The target is a bacterial BrnT family toxin.

Target sequence: MRKHGVDFADAATIFDDPLAVTVPDEGTEESRFVTIGSDAQARVLVVVYVWRDVRIRIISARRASRSEWRQYEG

Starting nanobody, numbered sequentially along the chain: QVQLQESGGGLVQAGGSLRLSCKASGITFSRYFMTWYRQAPGKERELVALIFVGGGKFTVDSVKGRFTISRDNVQNTVYLEMNNLKPEDTAVYYCNALRPSPGENYWGQGTQVTVSS

Every structure and binding effect here is a computed estimate, and none has been measured.

## Variant 1: L98W and N105L

Versus the starting design, the L98W/N105L variant is predicted to be the weaker binder. In CDR3, Leu98 rests against target Trp51, and the larger Trp98 also reaches Arg55 and Ile56. However, Leu105 cannot replace Asn105's hydrogen bond to the backbone of target Val54, and binder Pro100 and Ser101 lose touch with target Ile56 and Ala12, respectively. Either mutation could be responsible, and the starting sequence remains the working design.

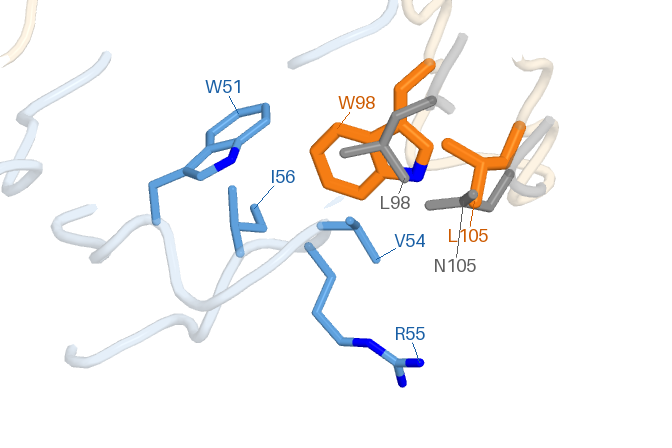
L98W and N105L near target Trp51, Val54, Arg55 and Ile56, with old side chains gray, new ones orange and target residues blue. Dashes in these pictures mark polar contacts in a single prediction; the text follows the consensus of the predictions, so the two can differ.

## Variant 2: F52L and P100H

The binder with F52L and P100H is expected to underperform the working design. Phe52 in CDR2 normally lies against target Thr22, Phe33 and Tyr49, while Pro100 in CDR3 meets target Phe15 and Ile56. The variant cannot be placed reliably on the target, so its contacts are unknown. Losing an aromatic ring and a loop-stiffening proline together may disturb both patches.

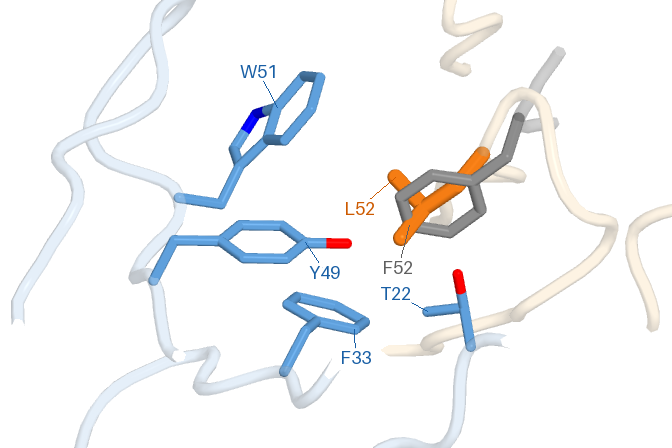
F52L beside target Thr22, Phe33, Tyr49 and Trp51.

## Variant 3: S101T

Honestly, the S101T mutant looks like a wash in the prediction. Ser101 in CDR3 sits against Ala12 and Thr13 on a target helix, whereas Thr101 only grazes these and Asp16. Small gains elsewhere, binder Leu50 against target Phe33 and binder Asn105 against target Val54, may offset that. Ser101 stays.

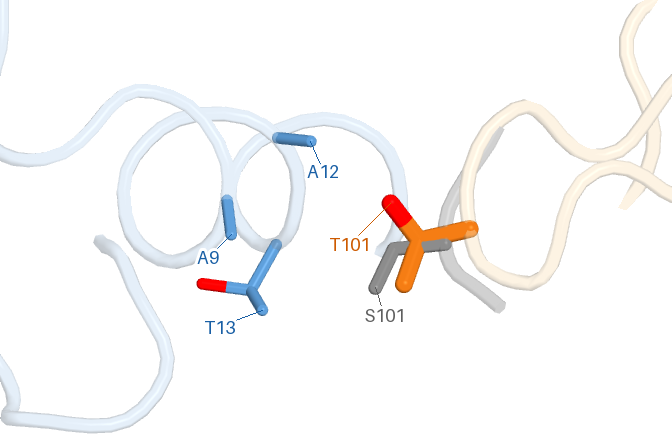
S101T next to target Ala9, Ala12 and Thr13.

## Variant 4: F58K

Bearing the F58K substitution, the binder is predicted to hold the target less strongly. Lys58 in CDR2 still touches target Phe33, as Phe58 does, but a flexible, charged chain is probably a poorer partner for that ring than another aromatic. Binder Leu47 also loses contact with target Trp51, and binder Ser101 with target Thr13.

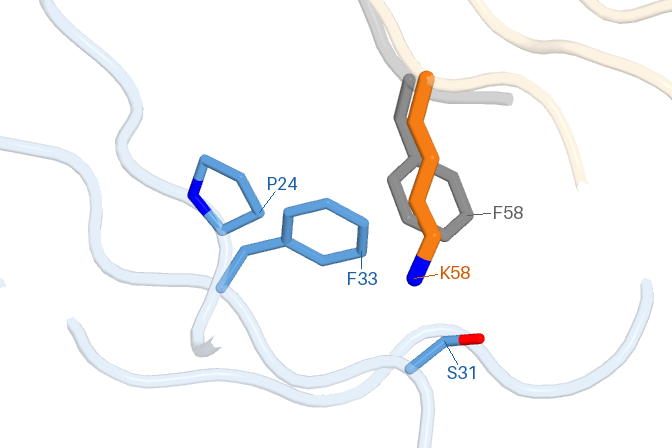
F58K near target Pro24, Ser31 and Phe33.

## Variant 5: F33Y and N96K

The computed verdict on F33Y with N96K is greatly reduced binding. The binder's Phe33, in CDR1, normally contacts target Phe15 and Trp51, while Asn96 at the base of CDR3 has no consistent partner. No trustworthy complex emerges for the variant. A hydroxyl beside aromatic residues or a new positive charge could be the problem, but the two cannot be separated.

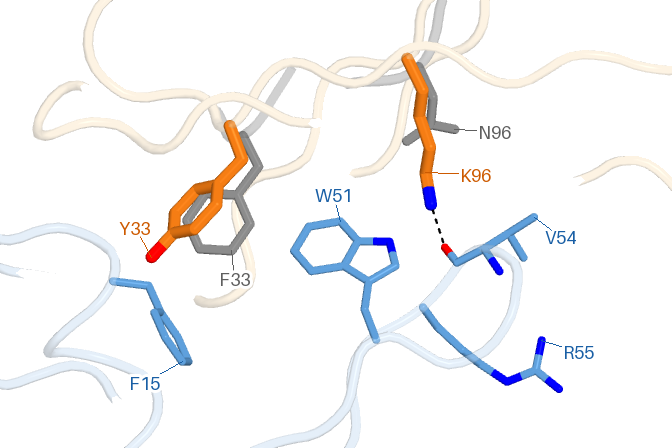
F33Y and N96K with target Phe15, Trp51, Val54 and Arg55.

## Variant 6: F33Y and N105W

As for F33Y with N105W, the binder ends up binding worse in the model. Tyr33 keeps the contacts with target Phe15 and Trp51 and adds a hydrogen bond to the Phe15 backbone. Trp105 leans on target Val54 but gives up Asn105's backbone hydrogen bond. Binder Leu98 gains target Ile56, while Ser101 loses target Thr13. Tyr33 can evidently be accommodated, which casts some suspicion on Lys96 in the previous variant.

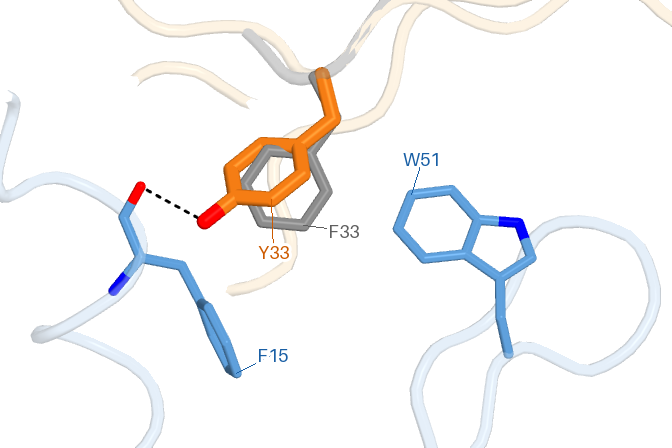
F33Y beside target Phe15 and Trp51.

## Variant 7: L50A

Versus the working design, the L50A variant is predicted to be an equally good binder. Ala50 in CDR2 still touches target Trp51, and binder Thr35 and Phe52 now meet that ring too, perhaps making up for the smaller side chain. Binder Leu98 gains target Ile56, while Asn105 loses its hydrogen bond. Leucine's bulk seems dispensable, but with no net gain, Leu50 stays.

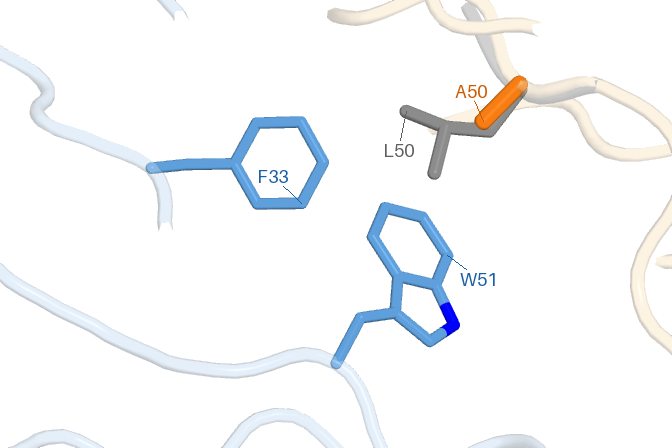
L50A near target Phe33 and Trp51.

## Variant 8: T35M and P100M

The binder with T35M and P100M is expected to fall far short of the working design. Thr35 in CDR1 only brushes target Trp51, and Pro100 lies against target Phe15 and Ile56. The variant's placement is too uncertain to read contacts from. Both variants lacking Pro100 share this problem, hinting that its ring shapes CDR3, although each carries a second mutation.

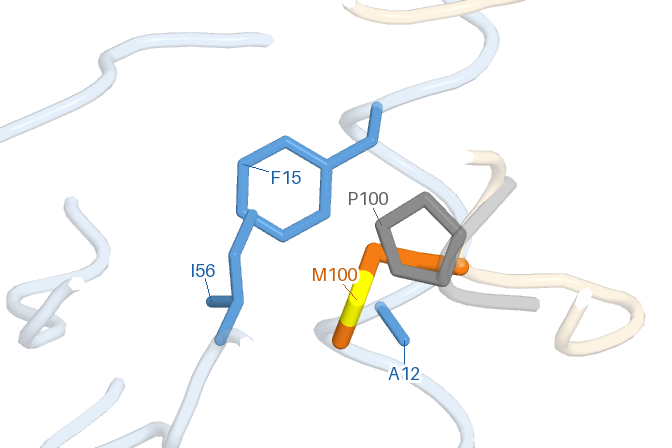
P100M with target Ala12, Phe15 and Ile56.

## Variant 9: L50S and G54R

Honestly, the L50S/G54R mutant looks like a step backward in the model. In CDR2, Ser50 still touches target Trp51. Gly54 only skims the target loop around Pro18, whereas Arg54 contacts target Leu19 and Val21 and hydrogen-bonds to the backbones of Leu19 and Tyr72.

Other contacts are reshuffled: binder Phe52 trades target Tyr49 for Trp51, Ser101 trades target Thr13 for Phe15, Phe58 gains target Pro24, and Asn105 loses its hydrogen bond. Accommodating the arginine may pull the binder out of position, though the polar Ser50 could also contribute.

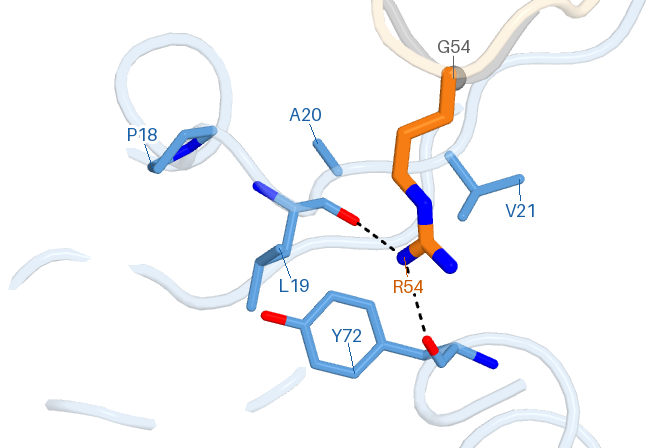
G54R near target Pro18, Leu19, Ala20, Val21 and Tyr72, with the old binder overlaid on the new pose.

## Variant 10: L98Y

Bearing the L98Y substitution, the binder is predicted to hold the target more strongly. Leu98 contacts only target Trp51, while Tyr98 spans Trp51, Arg55 and Ile56 and hydrogen-bonds to the Ile56 backbone. Trp98 reaches the same three residues without that bond, so tyrosine's advantage plausibly lies in pairing a ring with a well-placed hydroxyl. L98Y enters the working design.

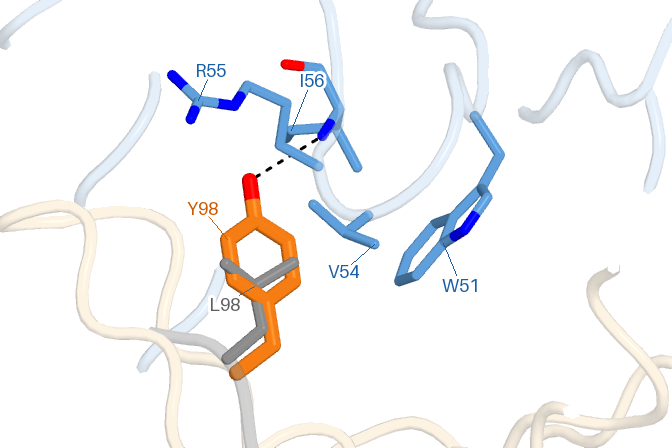
L98Y among target Trp51, Val54, Arg55 and Ile56.

## Variant 11: F33N and Y98L

The computed verdict on F33N with Y98L is essentially unchanged binding. Asn33 makes only glancing contact with target Phe15 and Trp51. Leu98 touches target Trp51 and Val54 but gives up Arg55, Ile56 and the hydrogen bond. Binder Phe52 and Asn96 gain contacts, while Leu47 and Asn105 each lose one.

Undoing L98Y should cost something, so the tie suggests that a smaller residue at binder position 33 compensates, though the contacts don't show how. The working design keeps Phe33 and Tyr98.

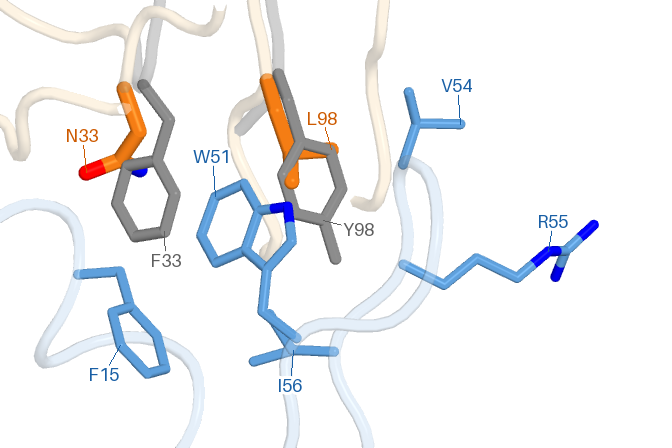
Y98L and F33N with target Phe15, Trp51, Val54, Arg55 and Ile56.

## Variant 12: F58Y

As for F58Y, the binder ends up with about the same predicted affinity. Tyr58 meets target Phe33 just as Phe58 does, and its hydroxyl adds no interaction. Together with F58K, this suggests that the ring is what matters here. Phe58 stays.

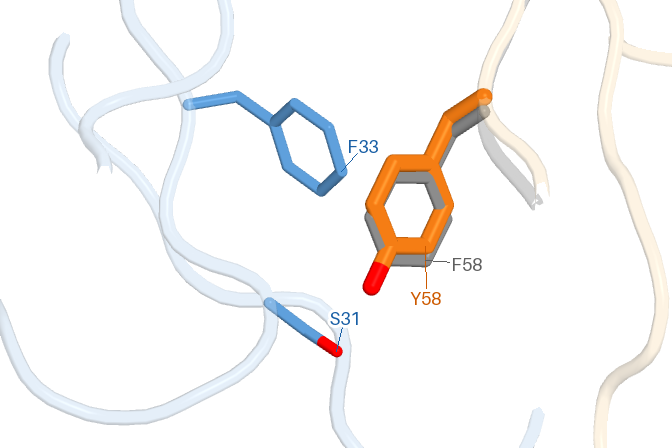
F58Y beside target Ser31 and Phe33.

## Variant 13: T35R and L50N

Versus the working design, the T35R/L50N variant is computed to be the weaker binder. Arg35 reaches much further than threonine, contacting target Trp51 and Val54 and hydrogen-bonding to the Val54 backbone. Asn50 keeps leucine's contact with Trp51. Meanwhile, binder Tyr98 loses its packing against target Trp51 and Ile56, and Asn105 loses its own bond to Val54. The arginine may be crowding out CDR3, though Asn50 could share the blame.

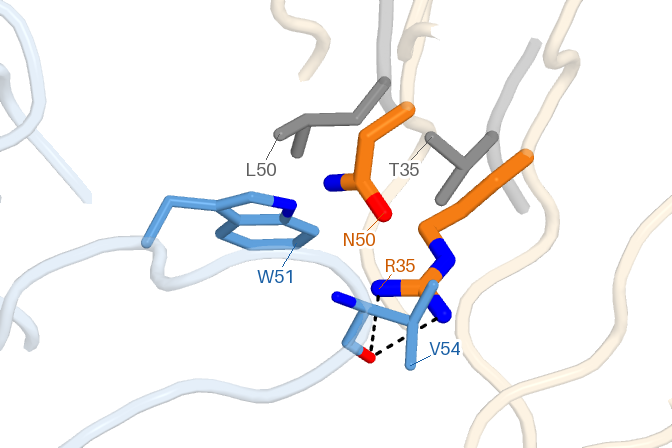
T35R and L50N near target Trp51 and Val54.

## Variant 14: R31Q and Y98F

The binder with R31Q and Y98F is predicted to underperform the working design. In CDR1, Gln31 is as marginally in touch with target Asp16 as Arg31. Phe98 still covers target Trp51, Arg55 and Ile56 but cannot hydrogen-bond to Ile56, and binder Leu47 slips off Trp51. This fits a useful role for the Tyr98 hydroxyl, although removing a positive charge near Asp16 may matter too.

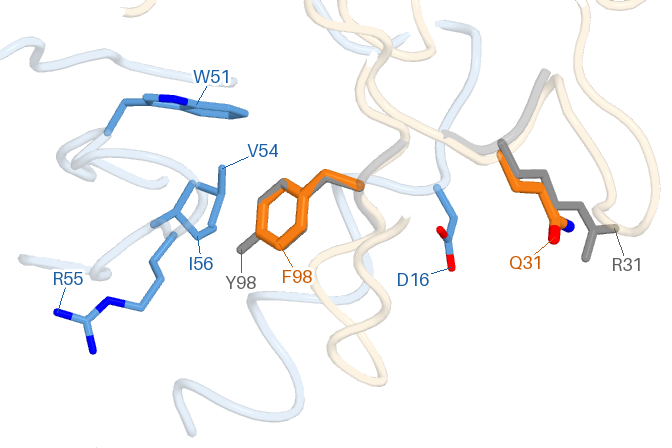
Y98F and R31Q with target Asp16, Trp51, Val54, Arg55 and Ile56.

## Variant 15: F52Y and V53W

Honestly, the F52Y/V53W mutant looks like a big step backward in the prediction. Tyr52 leaves the patch that Phe52 occupies, target Thr22, Phe33 and Tyr49, and touches Phe15 instead. Trp53 keeps valine's contact with target Pro18. Binder Phe33, Leu50 and Phe58 pick up target Tyr49, Phe33 and Ser31, respectively, suggesting that the extra bulk in CDR2 forces a less favorable fit.

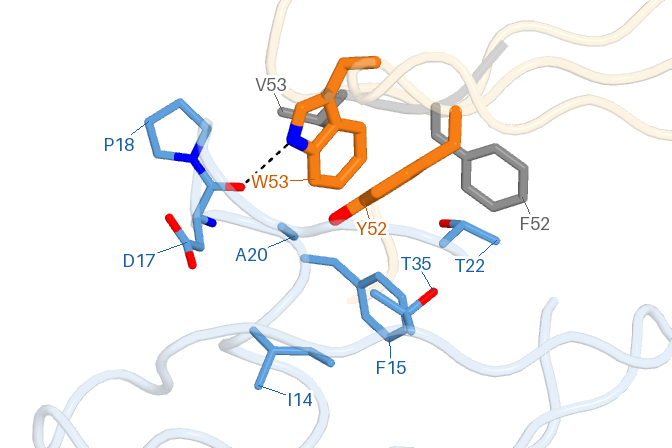
F52Y and V53W near target Phe15, Asp17, Pro18, Ala20 and Thr22.

## Variant 16: R31K and G56D

Bearing R31K and G56D, the binder is expected to hold the target more strongly. Where Arg31 only grazes target Asp16, Lys31 settles against it and hydrogen-bonds to its backbone. Gly56 in CDR2 has no lasting contact, but Asp56 touches target Thr22 and bonds to its backbone. Both add polar contacts without displacing others, so either could be helping. Both join the working design.

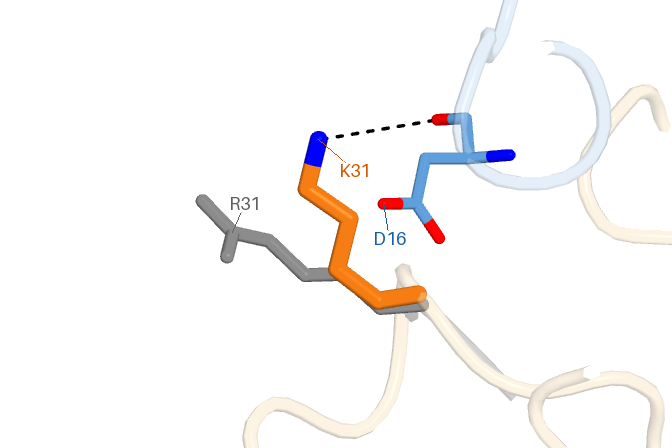
R31K beside target Asp16.

## Variant 17: F33I and K57T

The computed verdict on F33I with K57T is improved binding. Ile33 keeps phenylalanine's contacts with target Phe15 and Trp51, and binder position 57 in CDR2 has no regular partner before or after. Binder Val53 regains contact with target Pro18, while Phe52 loses target Phe33. A more compact side chain may fit better against Phe15 and Trp51, in line with F33N, but K57T could act indirectly. Both are carried forward.

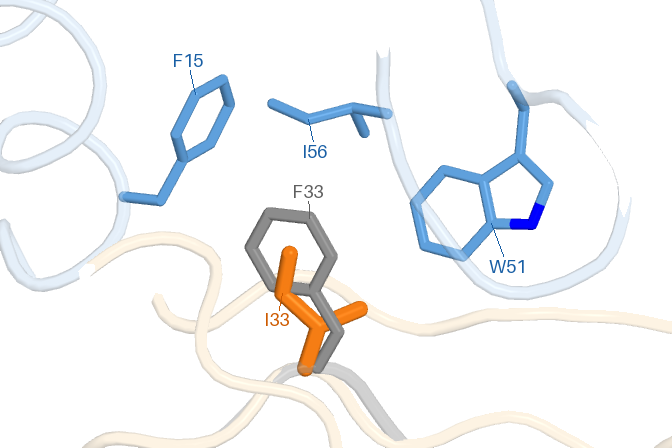
F33I among target Phe15, Trp51 and Ile56.

## Variant 18: K31R and L50E

As for K31R with L50E, the binder ends up binding far worse in the model, with no dependable placement on the target. In the working design, Lys31 now only skims target Phe15 and Asp16, while Leu50 rests on target Trp51. Arg31 is tolerated in earlier designs, so Glu50 is the likelier culprit, since burying a carboxylate against an aromatic surface is usually costly.

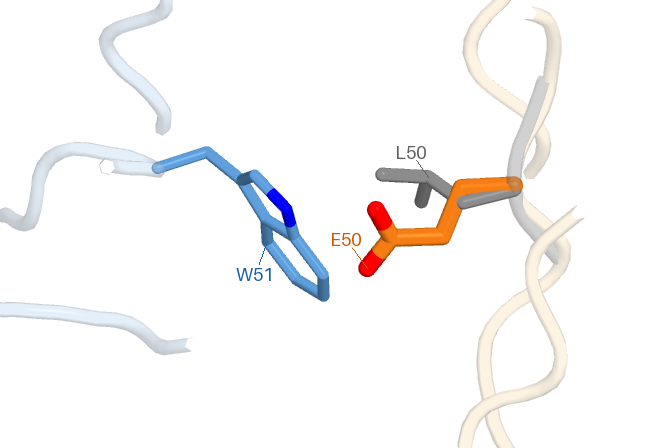
L50E near target Trp51, with the variant overlaid on the earlier design's pose.

## Variant 19: P102L

Versus the working design, the P102L variant is predicted to be an equally good binder. Neither proline nor leucine at this CDR3 position engages the target consistently. Binder Lys31 and Ser101 gain hydrogen bonds to target Asp16 and Phe52 regains target Phe33, while Ser101 loses target Ala12. These shifts bring no clear benefit, so Pro102 stays.

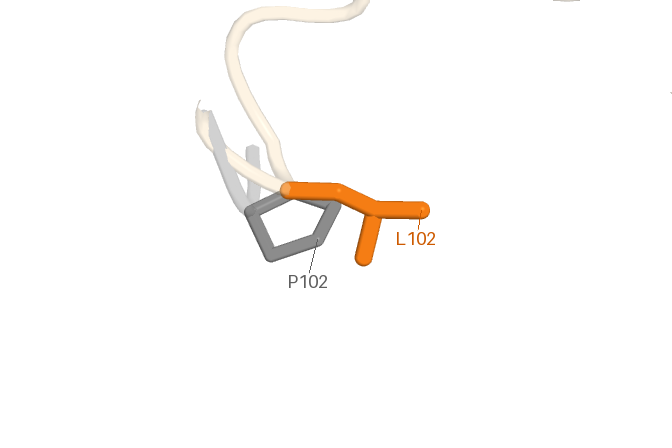
P102L, with no target residue close enough to be drawn.

## The final design

The best design overall is variant 17, carrying R31K, F33I, G56D, K57T and L98Y. It is predicted to bind far better than the starting nanobody, with a confidently modelled interface.

Final sequence: QVQLQESGGGLVQAGGSLRLSCKASGITFSKYIMTWYRQAPGKERELVALIFVGGDTFTVDSVKGRFTISRDNVQNTVYLEMNNLKPEDTAVYYCNAYRPSPGENYWGQGTQVTVSS

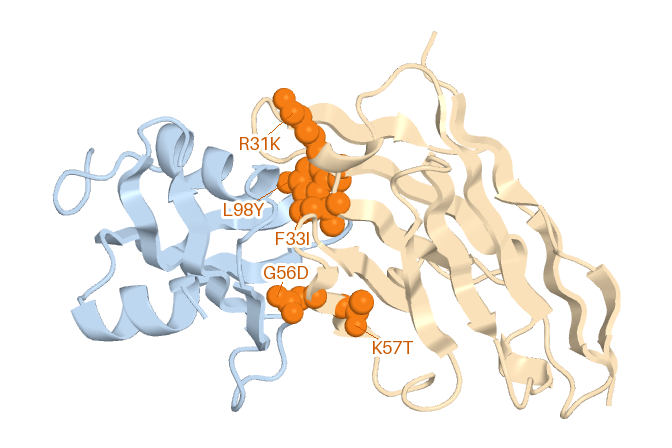
The final complex, with the target pale blue, the binder pale orange and side chains that differ from the start as orange spheres.

## What this target wants

The predictions favor a mostly nonpolar cover for target Trp51 and Phe15, edged with hydrogen bonds to the target backbone. The clearest preference is tyrosine at binder position 98, with its ring against Trp51, Arg55 and Ile56 and a bond to the Ile56 backbone. Binder position 33 seems to suit a compact residue such as isoleucine, and position 50 accepts leucine or alanine.

In CDR2, they favor keeping Phe52 against target Thr22 and Tyr49, Val53 against target Pro18, and an aromatic at 58 against target Phe33. Binder Asp56, bonded to the Thr22 backbone, and Lys31 are favored as a pair. In CDR3, Pro100 against target Phe15 and Ile56 and Asn105 bonded to target Val54 look worth keeping, while positions 101 and 102 allow some change.

Several contacts are never tested by mutation. Binder Arg99 forms a salt bridge with target Asp16. In the framework, Tyr37 hydrogen-bonds to target Trp51 and the Asp53 backbone, Arg45 pairs with Asp53, and Trp107 rests on target Val54.

The predictions disfavor lysine at binder position 58. Less certainly, because these come from paired mutations, they disfavor polar or charged residues at 50, long side chains at 35, extra bulk at 52 to 54, and replacing Pro100 or Asn105. New contacts appear to help mainly when the existing ones survive.